# Nanobody substitutions against a halobacterial DUF7344 protein

The nanobody described here covers a mostly helical surface of a DUF7344 domain-containing protein from Halobacteria. Two stretches of the target, far apart in sequence, form this surface, which combines leucine, phenylalanine and tryptophan side chains with several charged ones. All structures and binding effects below are computed predictions, not experimental measurements.

Target sequence: MRERETATNTPVGVTTPSLDTVFDILADRRRRFVLYHLYDAVDGVSTVEELVDFVAAHEPDDGPSRDELQIALYHIHLPKLEEAGVIEHDQRSETIRYWAQPSLEEWLEHAAYKERDS

Starting nanobody: QVQLVESGGGVVQPGRSLRLSCAASGSISNLLLMGWYRQAPGKQRELVASIFVDSGTTNYADSVKGRFTISRDNSKNTMYLQMNSLKPEDTAVYYCYAFGLGPDDDPDGNATLYWGQGTQVTVSS

In silico complex, binder last:
């Protein structure tokens, strides 16, 4: 259970984000739900439309409309995840590839259990 | 809201031990993780150790592995840091922190990072 906290701290081919980076990524509820969907996605791939639908399904009744969520994902959340190296966004095909990071995966597992699965 | 209260800091000689405590109160059911940061004079804050509240899974900085042990008593909502074999470079203010997820702390459901007041640990001969 501690493979992500090794003596090397820098696994080959994987970027290990700092605590500040993890908090910045996970601060926004909608961004967390994007990640919950990507975490479970086959081969780590999803369309932007699938992400918008998933986030919308988990909004409260008085939350943003689907159109508002689409705008926020497209202009705020997906760019932020891409800048952090967590996803690649192919704007031509509107697909998202998720790049698992060991320390982020541990956080997502625990957060999803507490917030989505409970 | 969550309040964190630290205790257990002090002045000790190299090679000795200290045990820090961090008691959490308030809306603690939404806490995901608790941990310790430290800051020495003129240096940036450094992660020391963390523990996921539900699973008890721990993480440590390389500089403290094998010497420090983080643990949590769920019945008291208190986290501990057992610091053995203390060295002068461990001298710092130690801060407890907690990572909260849930609407009780933020109406939009955004995460909240809570900090304690800090407790001084000084290791000197």
């Amino acid at each position: 259970m501690r493979e992500r906290e090794t003596a090397t701290n820098t696994p080959v081919g994987v970027t290990t984000p700092s605590l500040d980076t993890v908090f910045d990524i996970l601060a926004d509820r909608r961004r967390r739900f994007v990640l919950y969907h990507l975490y479970d996605a086959v081969d780590g791939v999803s369309t932007v439309e699938e992400l918008v639908d998933f986030v919308a399904a988990h909004e409260p009744d008085d939350g943003p409309s689907r159109d508002e969520l689409q705008i926020a994902l497209y202009h705020i959340h997906l760019p932020k995840l891409e800048e952090a190296g967590v996803i690649e966004h192919d704007q031509r095909s509107e697909t998202i590839r998720y790049w698992a990071q060991p320390s982020l995966e541990e956080w997502l597992e625990h957060a999803a259990y507490k917030e989505r699965d409970s | 809201q969550v309040q964190l209260v630290e205790s257990g800091g002090g002045v000790v000689q190299p090679g000795r031990s200290l045990r820090l405590s961090c008691a959490a109160s308030g809306s603690i059911s939404n806490l995901l993780l608790m941990g310790w940061y430290r800051q020495a004079p003129g240096k940036q804050r450094e992660l020391v150790a963390s523990i996921f509240v539900d699973s008890g899974t721990t993480n440590y900085a390389d500089s403290v592995k094998g010497r420090f042990t983080i643990s949590r008593d769920n019945s008291k909502n208190t986290m501990y840091l057992q610091m053995n074999s203390l060295k002068p470079e461990d001298t710092a203010v130690y801060y407890c922190y907690a990572f909260g997820l849930g609407p009780d702390d933020d109406p939009d459901g955004n995460a909240t990072l809570y900090w304690g007041q800090g407790t001084q640990v000084t290791v000197s001969s």

Residues are numbered sequentially along each chain, not by an antibody scheme. In the starting model, the binder's CDR1 and CDR2 lie against the target's Glu106, Trp107, His110, Ala111 and Lys114. CDR3 reaches across to the other stretch, from target Leu19 to Arg32. Each step makes one or more substitutions in the incumbent, the best design so far, and is compared with it.

## Step 1: L33Y

Introducing L33Y into the binder decreases its predicted affinity for the target. Leu33 in CDR1 rests against target Trp107, and tyrosine does too. Binder Tyr97 gains a contact with target Phe23, but the hydrogen bonds to target His110 and the Arg29 backbone disappear, as does the contact between binder Leu101 and target Ala111. The larger ring may push its neighbours out of place. The starting design remains the incumbent.

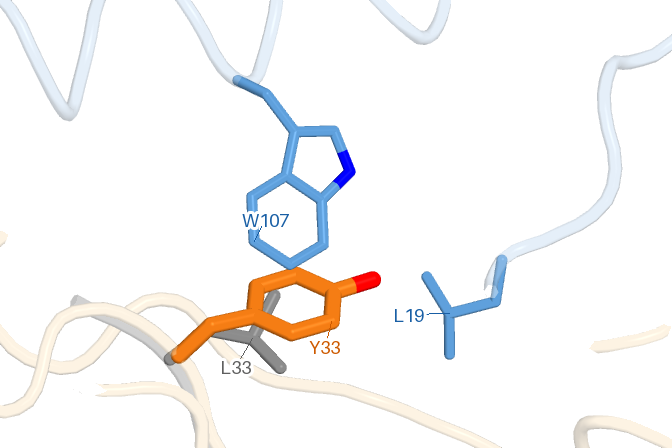
L33Y near target Leu19 and Trp107, with the old side chain in gray, the new one in orange and target residues in blue. Only one of the repeated predictions is pictured each time, with dashes for its possible hydrogen bonds; the text goes by what most predictions agree on, which may be fewer bonds.

## Step 2: Y97R

Computationally, the binder carrying Y97R binds far less favorably than the incumbent. Tyr97, at the base of CDR3, lies against target Leu19, whereas arginine meets target Phe23 instead. Both target residues are hydrophobic, so a flexible, charged side chain is probably a poor replacement for an aromatic ring here. Tyr97 stays.

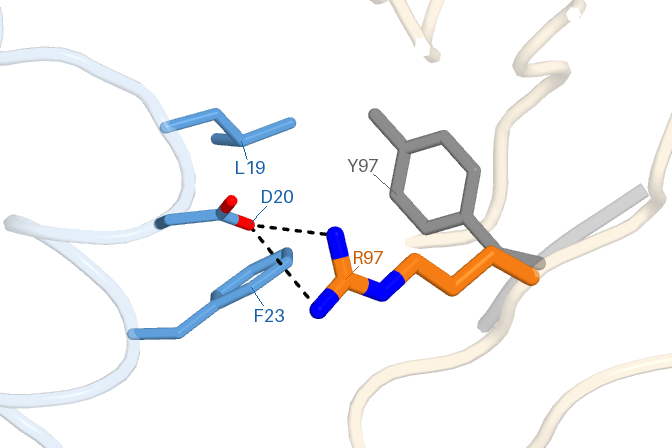
Y97R beside target Leu19, Asp20 and Phe23.

## Step 3: A111G

In silico, the A111G variant's affinity declines relative to the incumbent. The binder's Ala111, in CDR3, both nestles against target Ala27 and forms a backbone-to-backbone hydrogen bond with it. Glycine keeps the bond but gives up the packing.

Elsewhere, binder Tyr97 trades target Leu19 for Phe23, binder Leu101 reaches target Lys114, and the hydrogen bond to the target's Arg29 backbone is lost. The methyl group plausibly both fills space and steadies the loop. Alanine is retained.

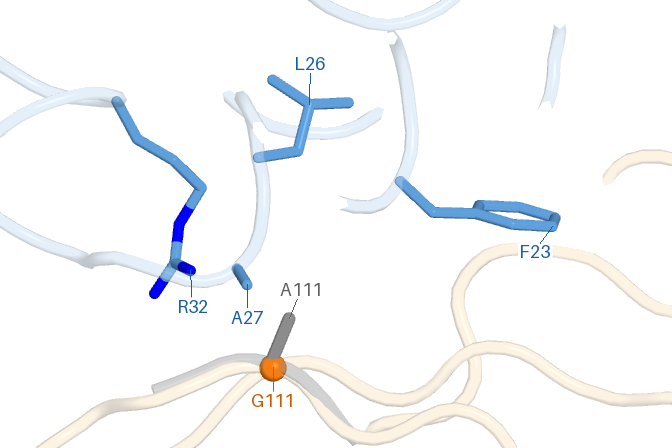
A111G with target Phe23, Leu26, Ala27 and Arg32.

## Step 4: N59I

With N59I, the model gives a looser binder than the incumbent. Asn59 in CDR2 only grazes target Glu106, and isoleucine only grazes target Trp107. These slight contacts do not explain the decline, though the new hydrophobic side chain evidently finds little to bury itself against. The substitution is dropped.

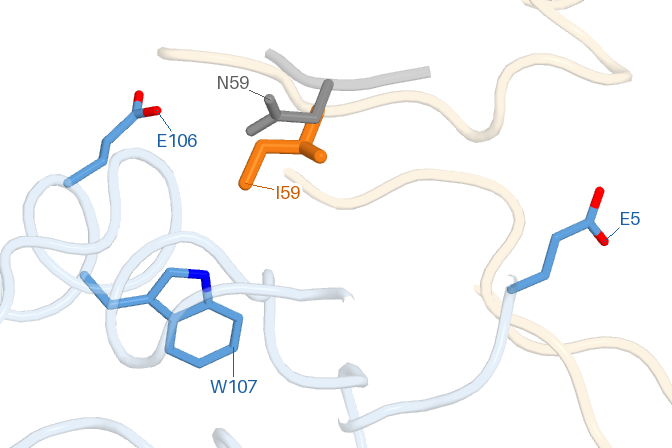
N59I with target Glu5, Glu106 and Trp107.

## Step 5: F99L

The F99L variant loses a great deal of predicted affinity. Phe99 in CDR3 touches both Phe23 and Trp107 of the target, bridging the two stretches of the site. With leucine, the binder can no longer be placed reliably on the target. Leucine is hydrophobic too, so the reach and flat face of the ring seem to matter. Phe99 stays.

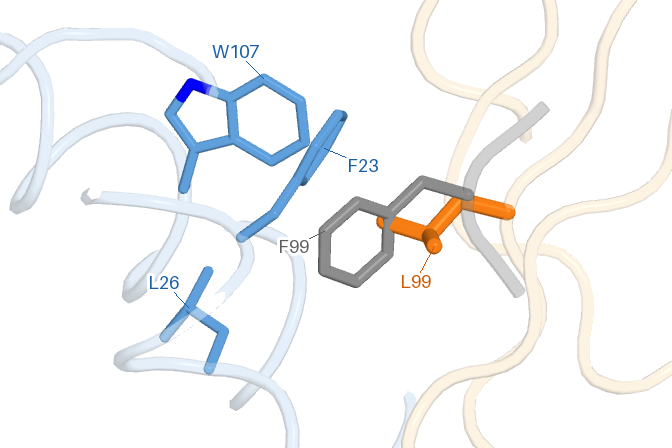
F99L among target Phe23, Leu26 and Trp107.

## Step 6: F52V

Introducing F52V sharply decreases the binder's predicted affinity. Phe52 in CDR2 spreads over target Glu106, Trp107 and His110, and the valine variant has no dependable binding orientation. A short, branched side chain probably cannot cover this broad, partly aromatic patch. The incumbent is unchanged.

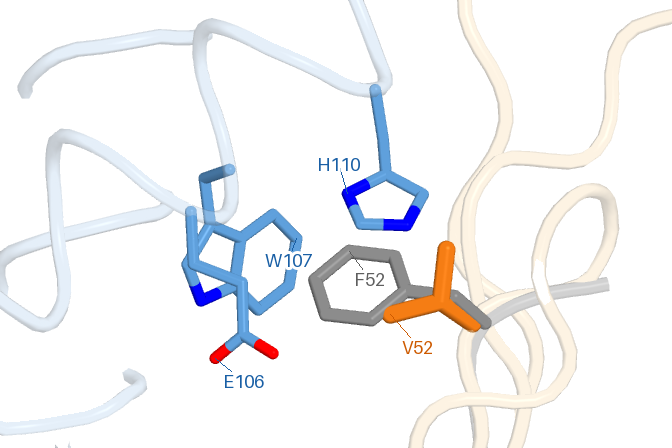
F52V laid onto the earlier design's pose, with target Glu106, Trp107 and His110.

## Step 7: L31S + F52L + T112S

Computationally, the binder carrying L31S + F52L + T112S binds much less favorably than the incumbent. Before the change, Leu31 in CDR1 hydrogen-bonds to target Lys114 through its backbone, Phe52 covers the patch around target Trp107, and Thr112 in CDR3 brushes target Phe23. Afterwards the placement is too uncertain to assign contacts. Loss of the Phe52 ring is a reasonable suspect given step 6, but the three effects cannot be separated. None of the substitutions is kept.

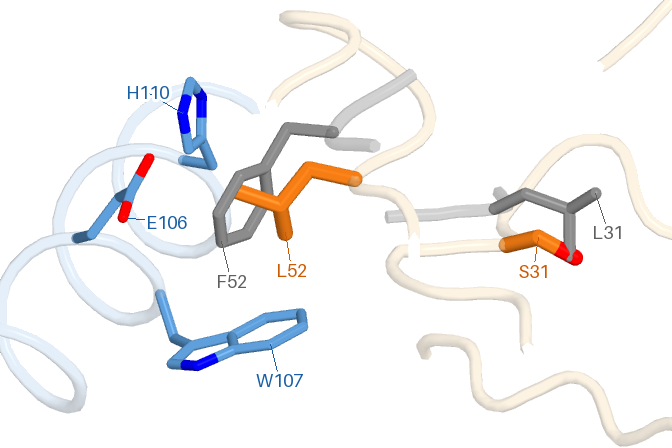
F52L and L31S, with target Glu106, Trp107 and His110.

## Step 8: L32H + Y97M + F99V

In silico, the affinity of the L32H + Y97M + F99V variant falls far below the incumbent's. The binder's Leu32, in CDR1, normally sits against target Trp107, His110 and Ala111. Its Tyr97 covers target Leu19, and its Phe99 joins target Phe23 to Trp107. With all three replaced, the model settles on no convincing complex. Removing two rings and making a third packing residue polar probably disrupts much of the hydrophobic centre, although no single substitution can be blamed. All three are discarded.

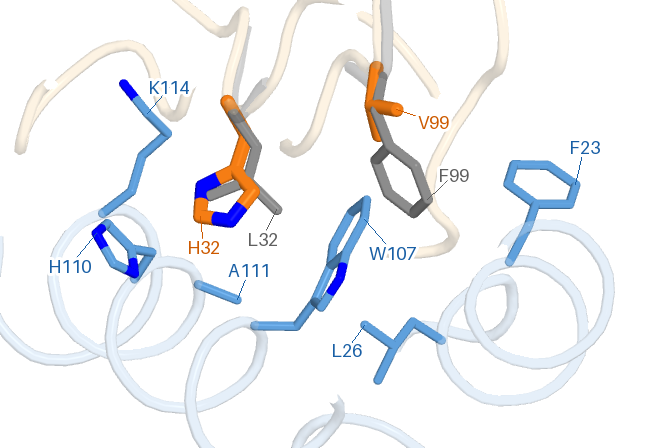
L32H and F99V laid onto the earlier design's pose, with target Phe23, Leu26, Trp107, His110, Ala111 and Lys114.

## Step 9: L32T

L32T yields a binder predicted to hold the target more loosely than the incumbent. Threonine keeps leucine's contact with target Trp107 and adds Lys114, but leaves His110 and Ala111. The binder shifts on the target: its Leu33 and Tyr97 meet target Phe23, its framework Tyr37 hydrogen-bonds to the target's Asp20 backbone, and its Ser29 loses a backbone bond to target Lys114. Leucine's size and shape appear to help hold CDR1 in register, and it is retained.

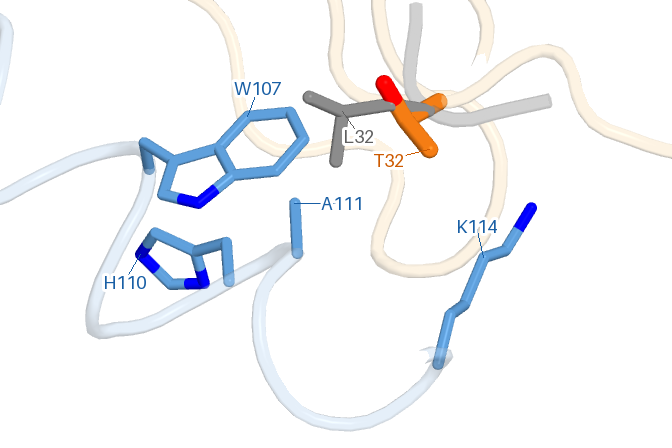
L32T against target Trp107, His110, Ala111 and Lys114.

## Step 10: G100S

The G100S variant gains predicted affinity. Neither glycine nor serine at this CDR3 position makes a lasting contact with the target. The neighbouring Leu101, however, gains a backbone hydrogen bond to target Arg32 and a contact with target Lys114, while binder Asn110 loses its bond to the target's Arg29 backbone. Serine allows fewer backbone conformations than glycine, so it may act indirectly by shaping the loop. This variant becomes the incumbent.

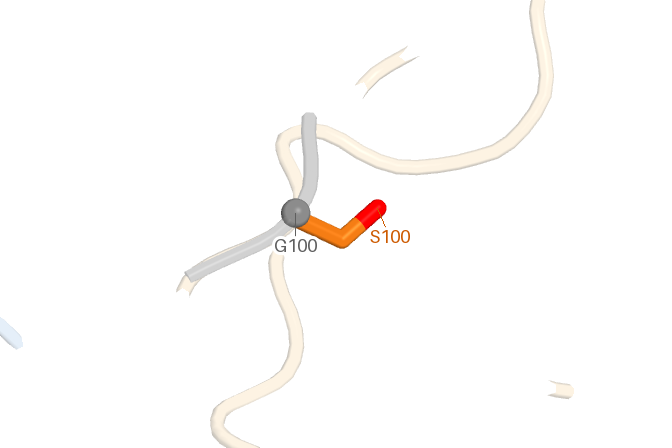
G100S, with no target residue close enough to be drawn.

## Step 11: F52I + Y97N + N110W

Introducing F52I + Y97N + N110W greatly decreases predicted affinity. In the incumbent, Phe52 covers target Glu106, Trp107 and His110, and Tyr97 lies against target Leu19 and Phe23. Binder Asn110 in CDR3 only skims target Ala27, Asp28 and Arg29. The variant yields no trustworthy model of the complex. It removes two rings whose individual replacement was already costly, so it says little about tryptophan at position 110. The G100S design stands.

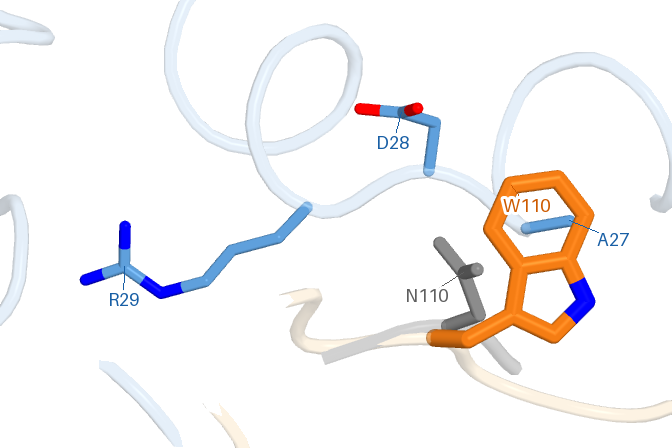
N110W beside target Ala27, Asp28 and Arg29.

## Step 12: L31I + T57S + P103G

Computationally, the binder carrying L31I + T57S + P103G binds more favorably than the incumbent. Ile31 preserves the backbone hydrogen bond to target Lys114. In CDR2, Thr57 only brushed target Glu106 and His110, whereas Ser57 hydrogen-bonds to Glu106. Position 103 in CDR3 has no persistent target contact as either proline or glycine.

Further along CDR3, the backbone of Asp108 now bonds to target Arg30, and Asn110 regains its bond to the target's Arg29 backbone. A better-placed hydroxyl and a freer loop could both contribute, but neither is tested alone. All three substitutions are carried forward.

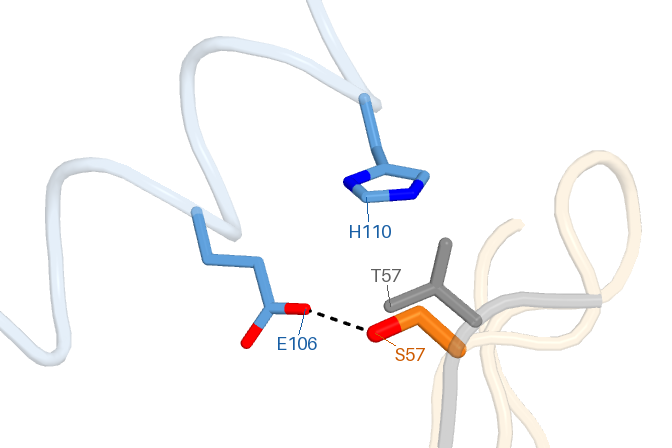
T57S with target Glu106 and His110.

## Step 13: L113Y

In silico, the L113Y variant's affinity declines steeply relative to the incumbent. Leu113, late in CDR3, leans on target Phe23. Tyrosine keeps that contact, but the backbone bond from binder Asp108 to target Arg30 is lost. The bulkier ring may displace the loop, though the contacts hardly account for so large a drop. Leu113 stays.

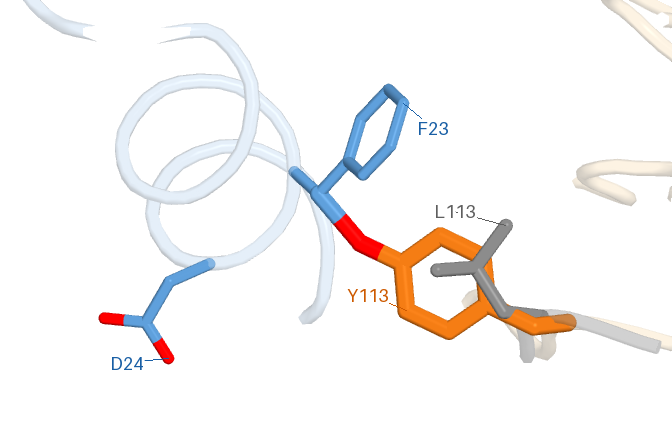
L113Y next to target Phe23 and Asp24.

## Step 14: L32Y + F99Y + L113I

The combination L32Y + F99Y + L113I gives a far looser predicted binder than the incumbent. It alters three binder residues that lie against the target's Trp107, Phe23 or both, and no reliable binding arrangement emerges. Tyrosine adds bulk at position 32 and a polar hydroxyl at 99, while isoleucine moves the branch point at 113. Any of these could spoil a close fit, and their effects are not separable. The incumbent is unchanged.

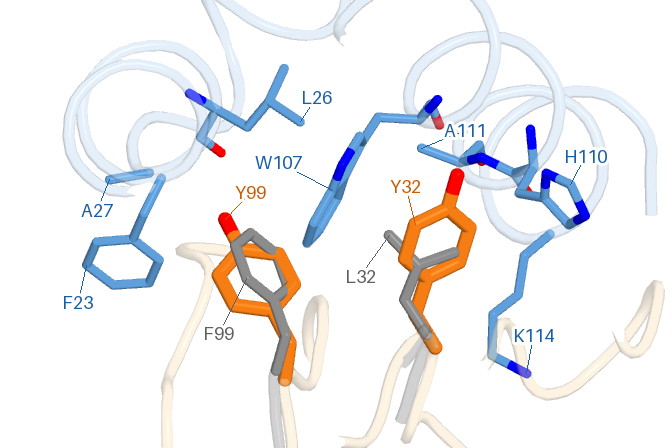
F99Y and L32Y laid onto the earlier design's pose, with target Phe23, Leu26, Ala27, Trp107, His110, Ala111 and Lys114.

## Step 15: L33N

The L33N variant gains affinity in the prediction. Like leucine, asparagine touches target Trp107. Binder Leu32 extends its contacts to target Lys114 and binder Tyr97 picks up target Phe23, while binder Leu101 gives up its backbone bond to target Arg32. Together with the tyrosine result in step 1, this suggests that position 33 suits a compact side chain that leaves its neighbours room, and that it need not be hydrophobic. This variant becomes the incumbent.

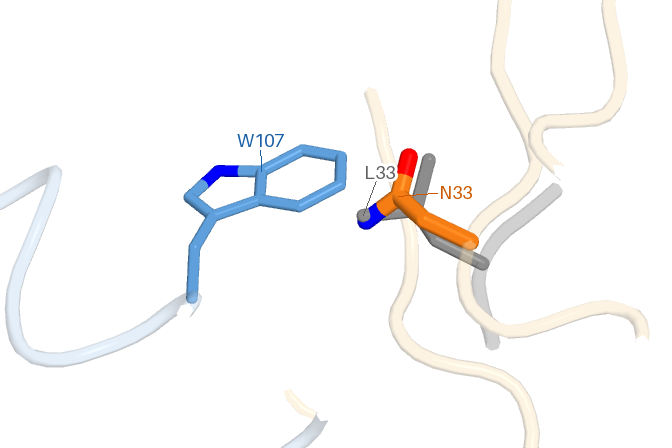
L33N against target Trp107.

## Step 16: S55G

Introducing S55G leaves predicted affinity about the same. Ser55 in CDR2 hydrogen-bonds to target His110, which glycine only grazes. The bond apparently contributes little overall, perhaps because water competes for both partners. The incumbent keeps Ser55.

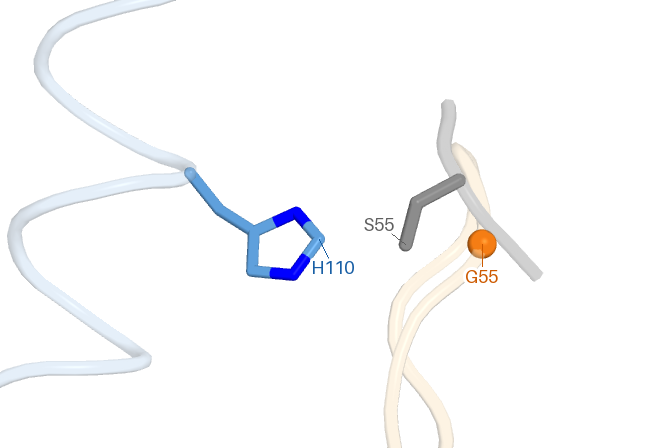
S55G beside target His110.

## The resulting design

The best design is the one from step 15, carrying L31I + L33N + T57S + G100S + P103G. It is predicted to bind far better than the starting nanobody, and its interface is modelled with confidence.

Final nanobody: QVQLVESGGGVVQPGRSLRLSCAASGSISNILNMGWYRQAPGKQRELVASIFVDSGSTNYADSVKGRFTISRDNSKNTMYLQMNSLKPEDTAVYYCYAFSLGGDDDPDGNATLYWGQGTQVTVSS

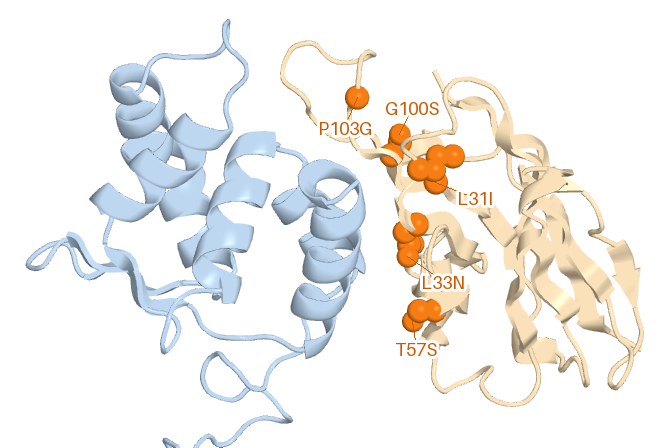
The whole final complex, with the target in pale blue, the binder in pale orange and the side chains that differ from the start as orange spheres.

## What this target wants from a binder

The predictions favor close hydrophobic coverage of the target's Phe23 and Trp107. Binder Phe99 spans both and also touches target Leu26, Phe52 covers the helix from target Glu106 to His110, and Tyr97 lies over target Leu19 and Phe23. These three positions appear to need their aromatic rings. Leucine is preferred at binder positions 32 and 113, and alanine at 111, opposite target Ala27.

Polar contacts surround this centre. Target Lys114 forms a salt bridge with binder Asp54 and bonds to the backbones of binder Ser29 and Ile31. Target Glu106 bonds to binder Ser57, and target Asp20 pairs with framework Tyr37 and Arg45. Most of these contacts are not tested individually.

The predicted gains come from modest changes around the centre: asparagine at binder position 33, serine at 100, and Ile31, Ser57 and Gly103 as a group. The predictions argue against shrinking the rings at 52 or 99, placing arginine at 97, putting tyrosine at 33 or 113, and using threonine at 32, isoleucine at 59 or glycine at 111.